Researcher: Which surface does the binder cover on this target, a DUF2087 domain-containing protein from Actinomycetes?

The target sequence is: MTPQDIVGLLAEPGRLRVFSAVVLGAGTPSEVTRSAGVPVKEARAALRRLQDGGLVDVADGALRARTAHLKDAARRAARNEDSPRPTVDHGTGDERVETLLRTFLRDDGERIRRLPRQFGRQRIVLHHLAHRSFDAATEYPEREVNDILRGWCEGAEIDHVTVRRHLVDHCLLAREDGVYRLREDARAVL

The starting minibinder, 63 residues long, is: MSRTIFDSWSPETRRAFARLIRALIREGDPDLAAFAMEQVRALGAPPSLEREVRRAQRRVRAA

Folding the sequences together gives this model.
């Protein structure tokens, strides 16, 4: 497992929260779910990914964090420290965002091909959409939000009402009294 | 404008990250502290958390 594979595994918020719980002593899936504060299905998937990556195993019937790969990653990073990576925020962040956008947006970059099903990937796409569509200092009535989102959803299976709901659920837009505002402090990658 | 990955996280995720970083530097292992610093810098964690890691790195190097 490469150092970049470890960064990618831990950059996803659900996996990060699950790994943190195990490091701090959660030994059962139930304890992990409670401590990480993620849905049971998400915790189970995260544990599987972390076990496959060698960061978590089962010893004496309990979940345990394995730190050997983290140490190896740090040693390799020190040897590979030849230049900064100015176009990548955390080793895979910018490149991952570009790859995701190419996958889920149409070739013009202004229409949705489809939305990712995974929360973290969906947020990255929706964050991009929100920051290209809405100014932070402007309030938008729902009709104007709908008009903008219809443009993004043209030709897609997903409709604009669903996208609008996701934008609010991800806290990328704030809604109050039928007025929408961009949450400028939200980041694409959690 | 220049939002970090850390700043894009929910409060729960930020807290989990901070707890993870603190657990890693508590081990007293220089490789784990170096890993923690790499993550703190790559994700743009707050200066206060980076200072905790830096202090831990100094402590480990002095030992």
């Amino acid at each position: 497992m490469t150092p970049q594979d470890i960064v990618g595994l831990l950059a996803e918020p659900g996996r990060l929260r699950v790994f943190s719980a195990v490091v701090l002593g959660a030994g059962t899936p139930s304890e992990v779910t409670r401590s990480a504060g993620v849905p049971v299905k998400e915790a189970r998937a995260a544990l599987r990914r972390l076990q496959d990556g060698g960061l978590v195993d089962v010893a004496d019937g309990a979940l345990r964090a394995r730190t050997a790969h983290l140490k190896d990653a740090a040693r390799r990073a020190a040897r590979n420290e030849d230049s900064p990576r100015p176009t990548v925020d955390h080793g895979t962040g910018d490149e991952r965002v570009e790859t995701l956008l190419r996958t889920f947006l149409r070739d013009d970059g202004e229409r949705i091909r489809r939305l990712p099903r995974q929360f973290g990937r969906q947020r990255i796409v929706l964050h991009h959409l929100a920051h290209r569509s809405f100014d932070a200092a402007t309030e938008y009535p729902e009709r104007e939000v709908n008009d903008i989102l219809r443009g993004w959803c043209e030709g897609a299976e997903i409709d604009h009402v669903t996208v609008r709901r996701h934008l609010v659920d991800h806290c990328l837009l704030a809604r109050e009294d039928g007025v929408y505002r961009l949450r400028e402090d939200a980041r694409a990658v959690l | 404008m220049s939002r970090t990955i850390f700043d894009s996280w929910s409060p729960e995720t930020r807290r989990a990250f901070a707890r993870l970083i603190r657990a890693l530097i508590r081990e007293g292992d220089p490789d784990l502290a170096a890993f923690a610093m790499e993550q703190v810098r790559a994700l743009g964690a707050p200066p206060s958390l980076e200072r905790e890691v830096r202090r831990a790195q100094r402590r480990v190097r002095a030992a």

Modeller: It covers a helical surface where target residues I6, L16, F19, V23 and L70 offer hydrophobic contact, bordered by the positively charged R17, K71 and R75. Each step changes the best design so far, called the parent sequence. All structures and outcomes here are computed predictions, untested by experiment.

Researcher: Would the L32→D variant bind the target less well than the parent sequence?

Modeller: Yes, far less well, in the prediction. L32, in the binder's second helix, rests against target T67, L70 and K71. The variant has no reliable bound structure, but putting a charge where leucine meets nonpolar atoms is probably costly.

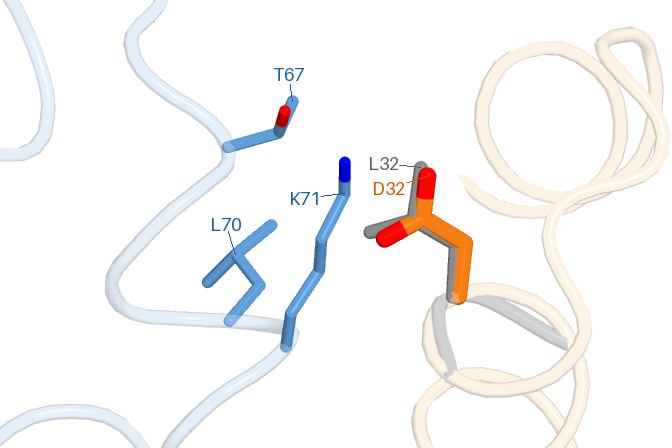
L32→D near target T67, L70 and K71, with the old side chain gray, the new one orange and target residues blue. Throughout, dashed lines are the polar contacts of just the one model drawn; a bond that most other predictions lack is treated as absent in the text.

Researcher: Tell me whether A16→P/D29→L/A34→E leaves binding better or worse.

Modeller: Far worse, as modelled, and the binder's placement becomes uncertain. In the parent sequence, A16 meets target R17 and S20, D29 forms a salt bridge with target K71, and A34 grazes target A74. Proline could distort the first helix and leucine cannot keep the bridge, but this step cannot apportion blame.

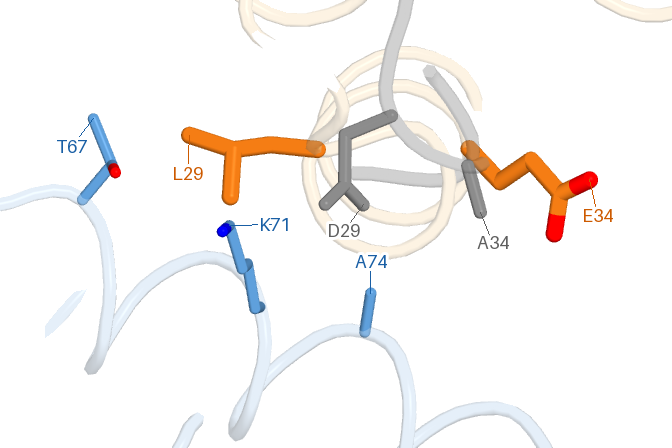
D29→L/A34→E with target T67, K71 and A74.

Researcher: Is binding diminished in the F35→R variant?

Modeller: Yes, predicted binding is greatly diminished. F35, in the binder's second helix, lies against target I6 and L70. Arginine yields no dependable complex, presumably because its charged tip suits that hydrophobic patch poorly.

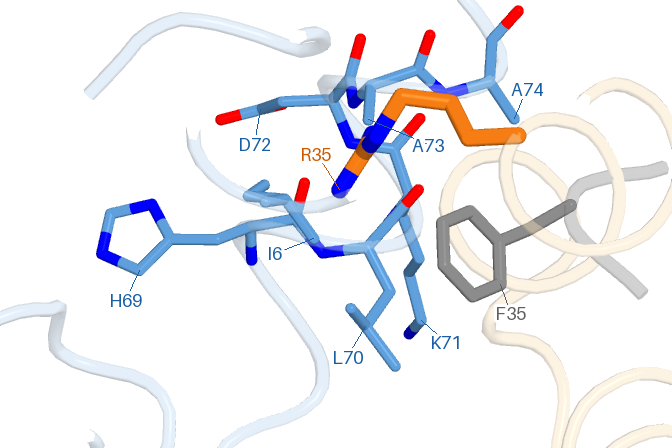
F35→R with target residues including I6, L70 and A73.

Researcher: Is the A42→Y variant expected to keep, gain or lose binding?

Modeller: It is likely to gain binding. A42, in the binder's second helix, has no consistent partner, whereas tyrosine reaches target V7 and the binder settles differently. Covering that valine plausibly helps. Y42 enters the parent sequence.

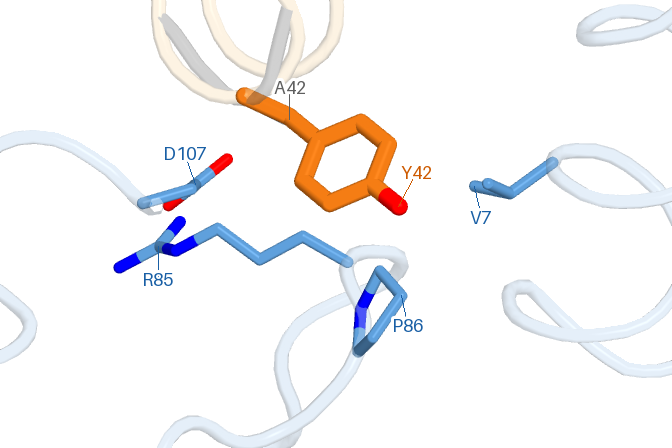
A42→Y with target V7, R85, P86 and D107.

Researcher: Would S10→W bind less well than this parent sequence?

Modeller: Yes, it is predicted to bind far less well. The binder's loop residue S10 brushes target R17, while tryptophan finds no lasting contact and the binder moves. The loop may accommodate bulk poorly, though the contacts alone do not explain so large a loss.

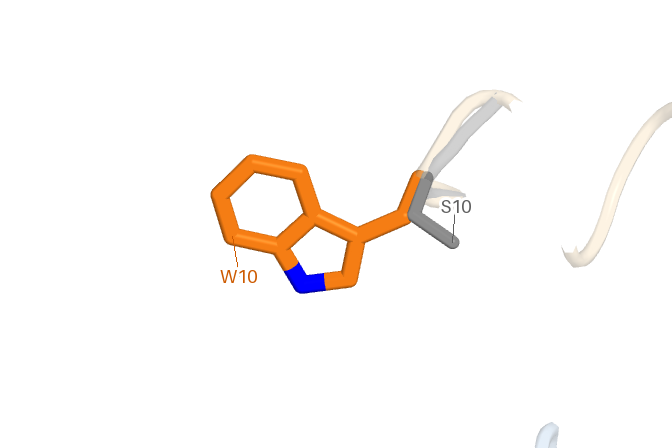
S10→W, with no target residue close enough to draw.

Researcher: Does T4→S leave binding better or worse?

Modeller: Neither; computed binding looks about equal. Neither side chain engages the target consistently from this loop position. Elsewhere, binder R58 gains hydrogen bonds to the backbone of target E110 and G151, without evident benefit. The parent sequence keeps T4.

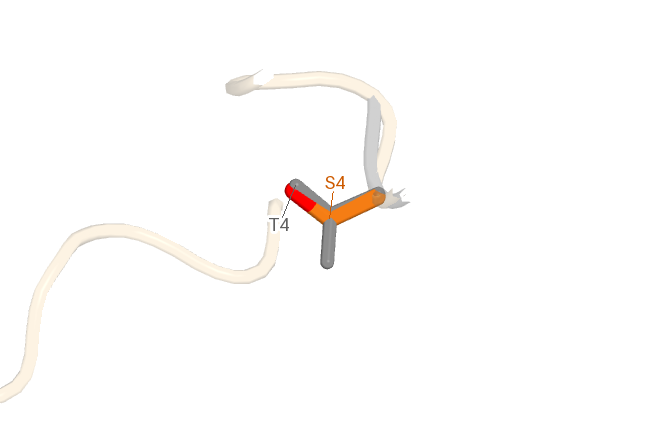
T4→S, with no target residue within drawing range.

Researcher: Is binding diminished with A16→Y?

Modeller: Yes, sharply, according to the prediction. A16, in the binder's first helix, sits against target R17 and hydrogen bonds through its backbone to target S20. Tyrosine still meets R17 and bonds to the backbone of target S35 and A36. Binder W9 gains target A11, but binder T13 loses its packing against R17. Despite its new bonds, the ring may disturb a close fit.

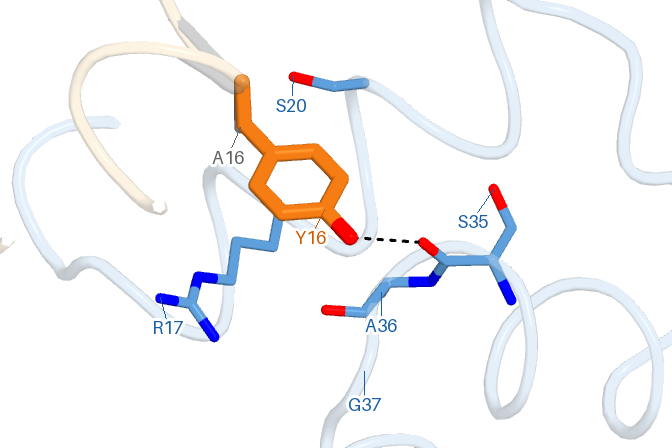
A16→Y with target R17, S20, S35, A36 and G37.

Researcher: Should D29→L alone keep, gain or lose binding?

Modeller: It is expected to lose a great deal. D29, in the loop between the binder's first and second helices, pairs with the charge of target K71. Leucine cannot, and no convincing complex emerges. This suggests the salt bridge matters, although aspartate may also shape the loop.

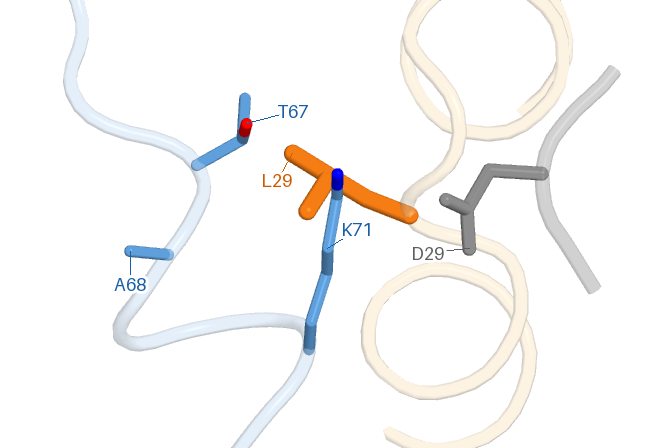
D29→L with target T67, A68 and K71.

Researcher: Would E38→Y bind less well than the parent sequence?

Modeller: No, it is predicted to bind better. E38, in the binder's second helix, makes no persistent contact. Tyrosine lies against target P3, V7 and A77 and hydrogen bonds to target Q4. Binder W9 also gains packing and a backbone bond at target A11, and binder R58 bonds to the backbone of target E110. The added nonpolar coverage probably helps, and Y38 is carried forward.

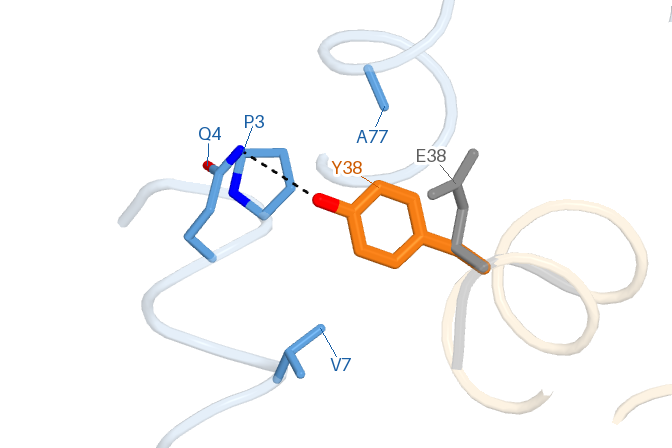
E38→Y with target P3, Q4, V7 and A77.

Researcher: Tell me whether E12→S/A16→I/F35→R makes binding better or worse.

Modeller: Far worse, in the prediction, with no trustworthy placement. Beforehand, binder E12 skims target R17, binder A16 rests on it, and binder F35 nestles among target I6, L10, L70 and A73. F35→R is damaging alone in an earlier step and could suffice here, so the other changes cannot be judged.

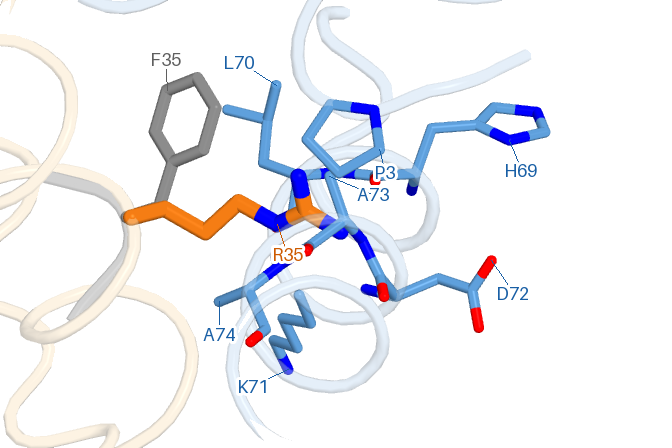
F35→R with target residues including P3, L70, A73 and A74.

Researcher: Is binding diminished in the A16→S/R19→W/R58→T variant?

Modeller: Yes, modelled binding is diminished. Binder S16 keeps alanine's contacts with target R17 and S20, and binder W19 meets target L24 as arginine does. In the third helix, threonine loses R58's packing against target G151 and its bonds to the backbone of target E110 and G151. The binder repositions, bringing its L43 onto target A11 and its E50 away from the like-charged target E110. Losing arginine's reach may be responsible, but that change is not isolated.

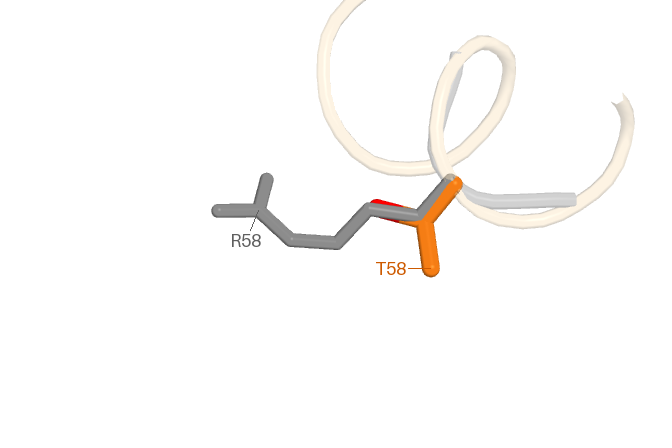
R58→T, with no target residue near enough to show.

Researcher: Is T13→D/F35→D/Q39→I expected to keep, gain or lose binding?

Modeller: It is likely to lose heavily. In the parent sequence, T13 contacts target P13 and R17, F35 fills its hydrophobic patch, and Q39 touches target V7. The variant's arrangement is too uncertain to read. Replacing the ring with a charge is a reasonable suspect, though any of the changes could contribute.

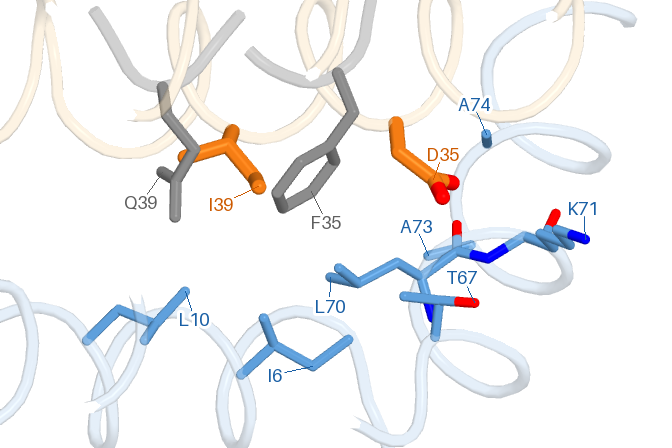
F35→D/Q39→I with target residues including I6, L10, L70 and A73.

Researcher: Would F35→D by itself bind less well?

Modeller: Yes, far less well, as computed. Aspartate retains target L70 but gives up I6, L10 and A73. Binder Y38 loses target A77 and binder R58 its bond to target E110, although binder L43 gains target V7. With either charge faring badly, this site appears to need a large nonpolar side chain.

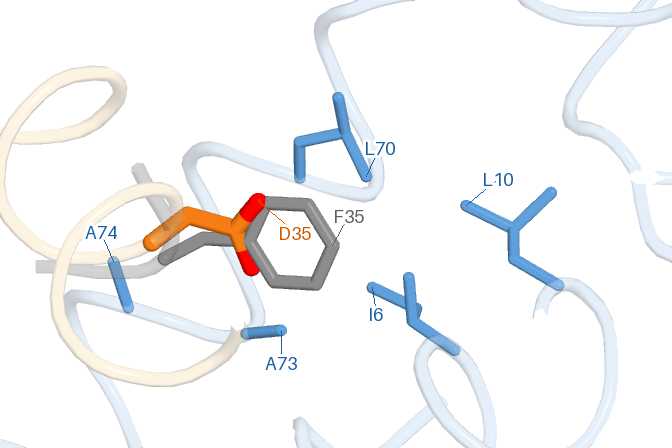
F35→D with target I6, L10, L70, A73 and A74.

Researcher: Does E27→R/Q39→M/L43→M leave binding better or worse?

Modeller: Better, by prediction. In the binder's first helix, E27 has no regular partner, while arginine lightly meets target V23 and T67. In the second, M39 only grazes target V7 and L10, where glutamine rests on V7. M43 lies against target V7 and A11, where leucine merely brushes A11. Binder R61 gains a salt bridge with target E154, and binder R58 loses its bond to target E110. Flexible methionine may fit this surface better, but no single change earns the credit. All three join the parent sequence.

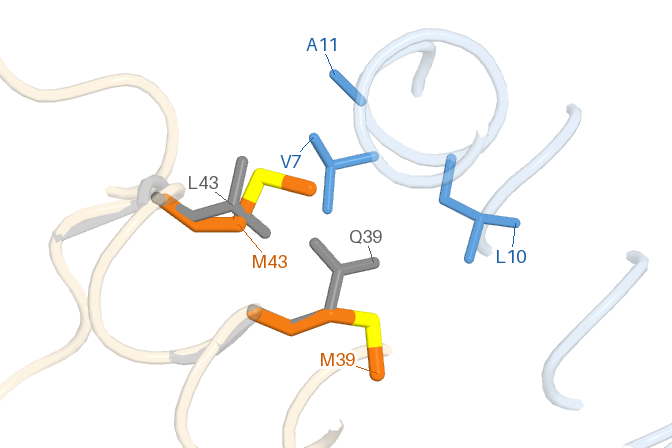
L43→M/Q39→M with target V7, L10 and A11.

Researcher: Is binding diminished with Y38→I?

Modeller: No, predicted binding is about the same. Isoleucine trades target P3, V7 and A77 for A74 and P84. Binder F35 gains target L10, and binder M39 replaces M43 against target V7, while binder W9 and R41 lose bonds to the target backbone. Nonpolar contact here seems to matter more than tyrosine's hydroxyl. Y38 stays.

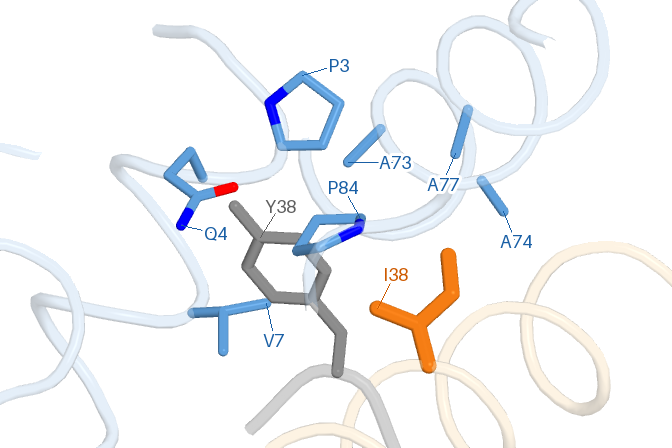
Y38→I with target residues including P3, V7, A74, A77 and P84.

Researcher: Should W9→L keep, gain or lose binding?

Modeller: It is expected to keep it, about unchanged. The binder's loop tryptophan contacts target A11 and L16 and bonds to A11's backbone, whereas leucine meets target P13. Binder T13 picks up target L16, and binder F35 gains target V7 and L10 as binder M43 leaves V7. These adjustments may compensate for the missing ring. W9 is retained.

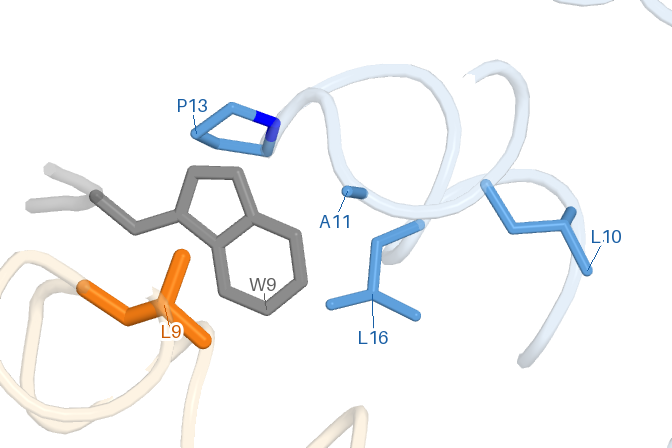
W9→L with target L10, A11, P13 and L16.

Researcher: Which design is best overall?

Modeller: The one carrying E27→R/E38→Y/Q39→M/A42→Y/L43→M, which is predicted to bind far better than the starting design.

Its sequence is: MSRTIFDSWSPETRRAFARLIRALIRRGDPDLAAFAMYMVRYMGAPPSLEREVRRAQRRVRAA

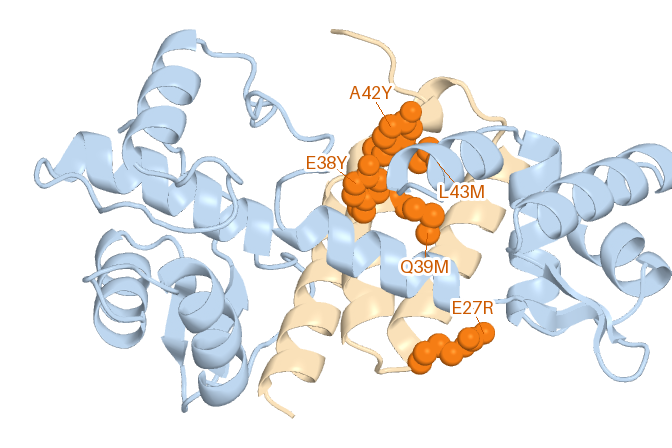
The whole final complex, with the target pale blue, the binder pale orange and side chains that differ from the start as orange spheres.

Researcher: What does this target want from a binder?

Modeller: The predictions favor hydrophobic side chains at binder positions 32 and 35, leucine and phenylalanine here, covering the area around target L70. Beside them, they favor aspartate at binder position 29, facing target K71. They also reward extending the second helix's nonpolar contact, with tyrosine at 42 reaching target V7 and either tyrosine or isoleucine at 38. Binder R27, M39 and M43 are supported only as a group.

Near target R17, they favor the binder's small A16 and S10, the latter hydrogen bonding to that arginine in the final complex. Binder position 9 accepts tryptophan or leucine. Binder L20 covers target F19 and V23, and binder D31 and R61 pair with target R75 and E154 respectively, but no step probes those positions.

The changes to avoid, on these predictions, are a charge at binder position 32 or 35, loss of the acid at 29, and a bulky ring at 10 or 16, even one that adds contacts.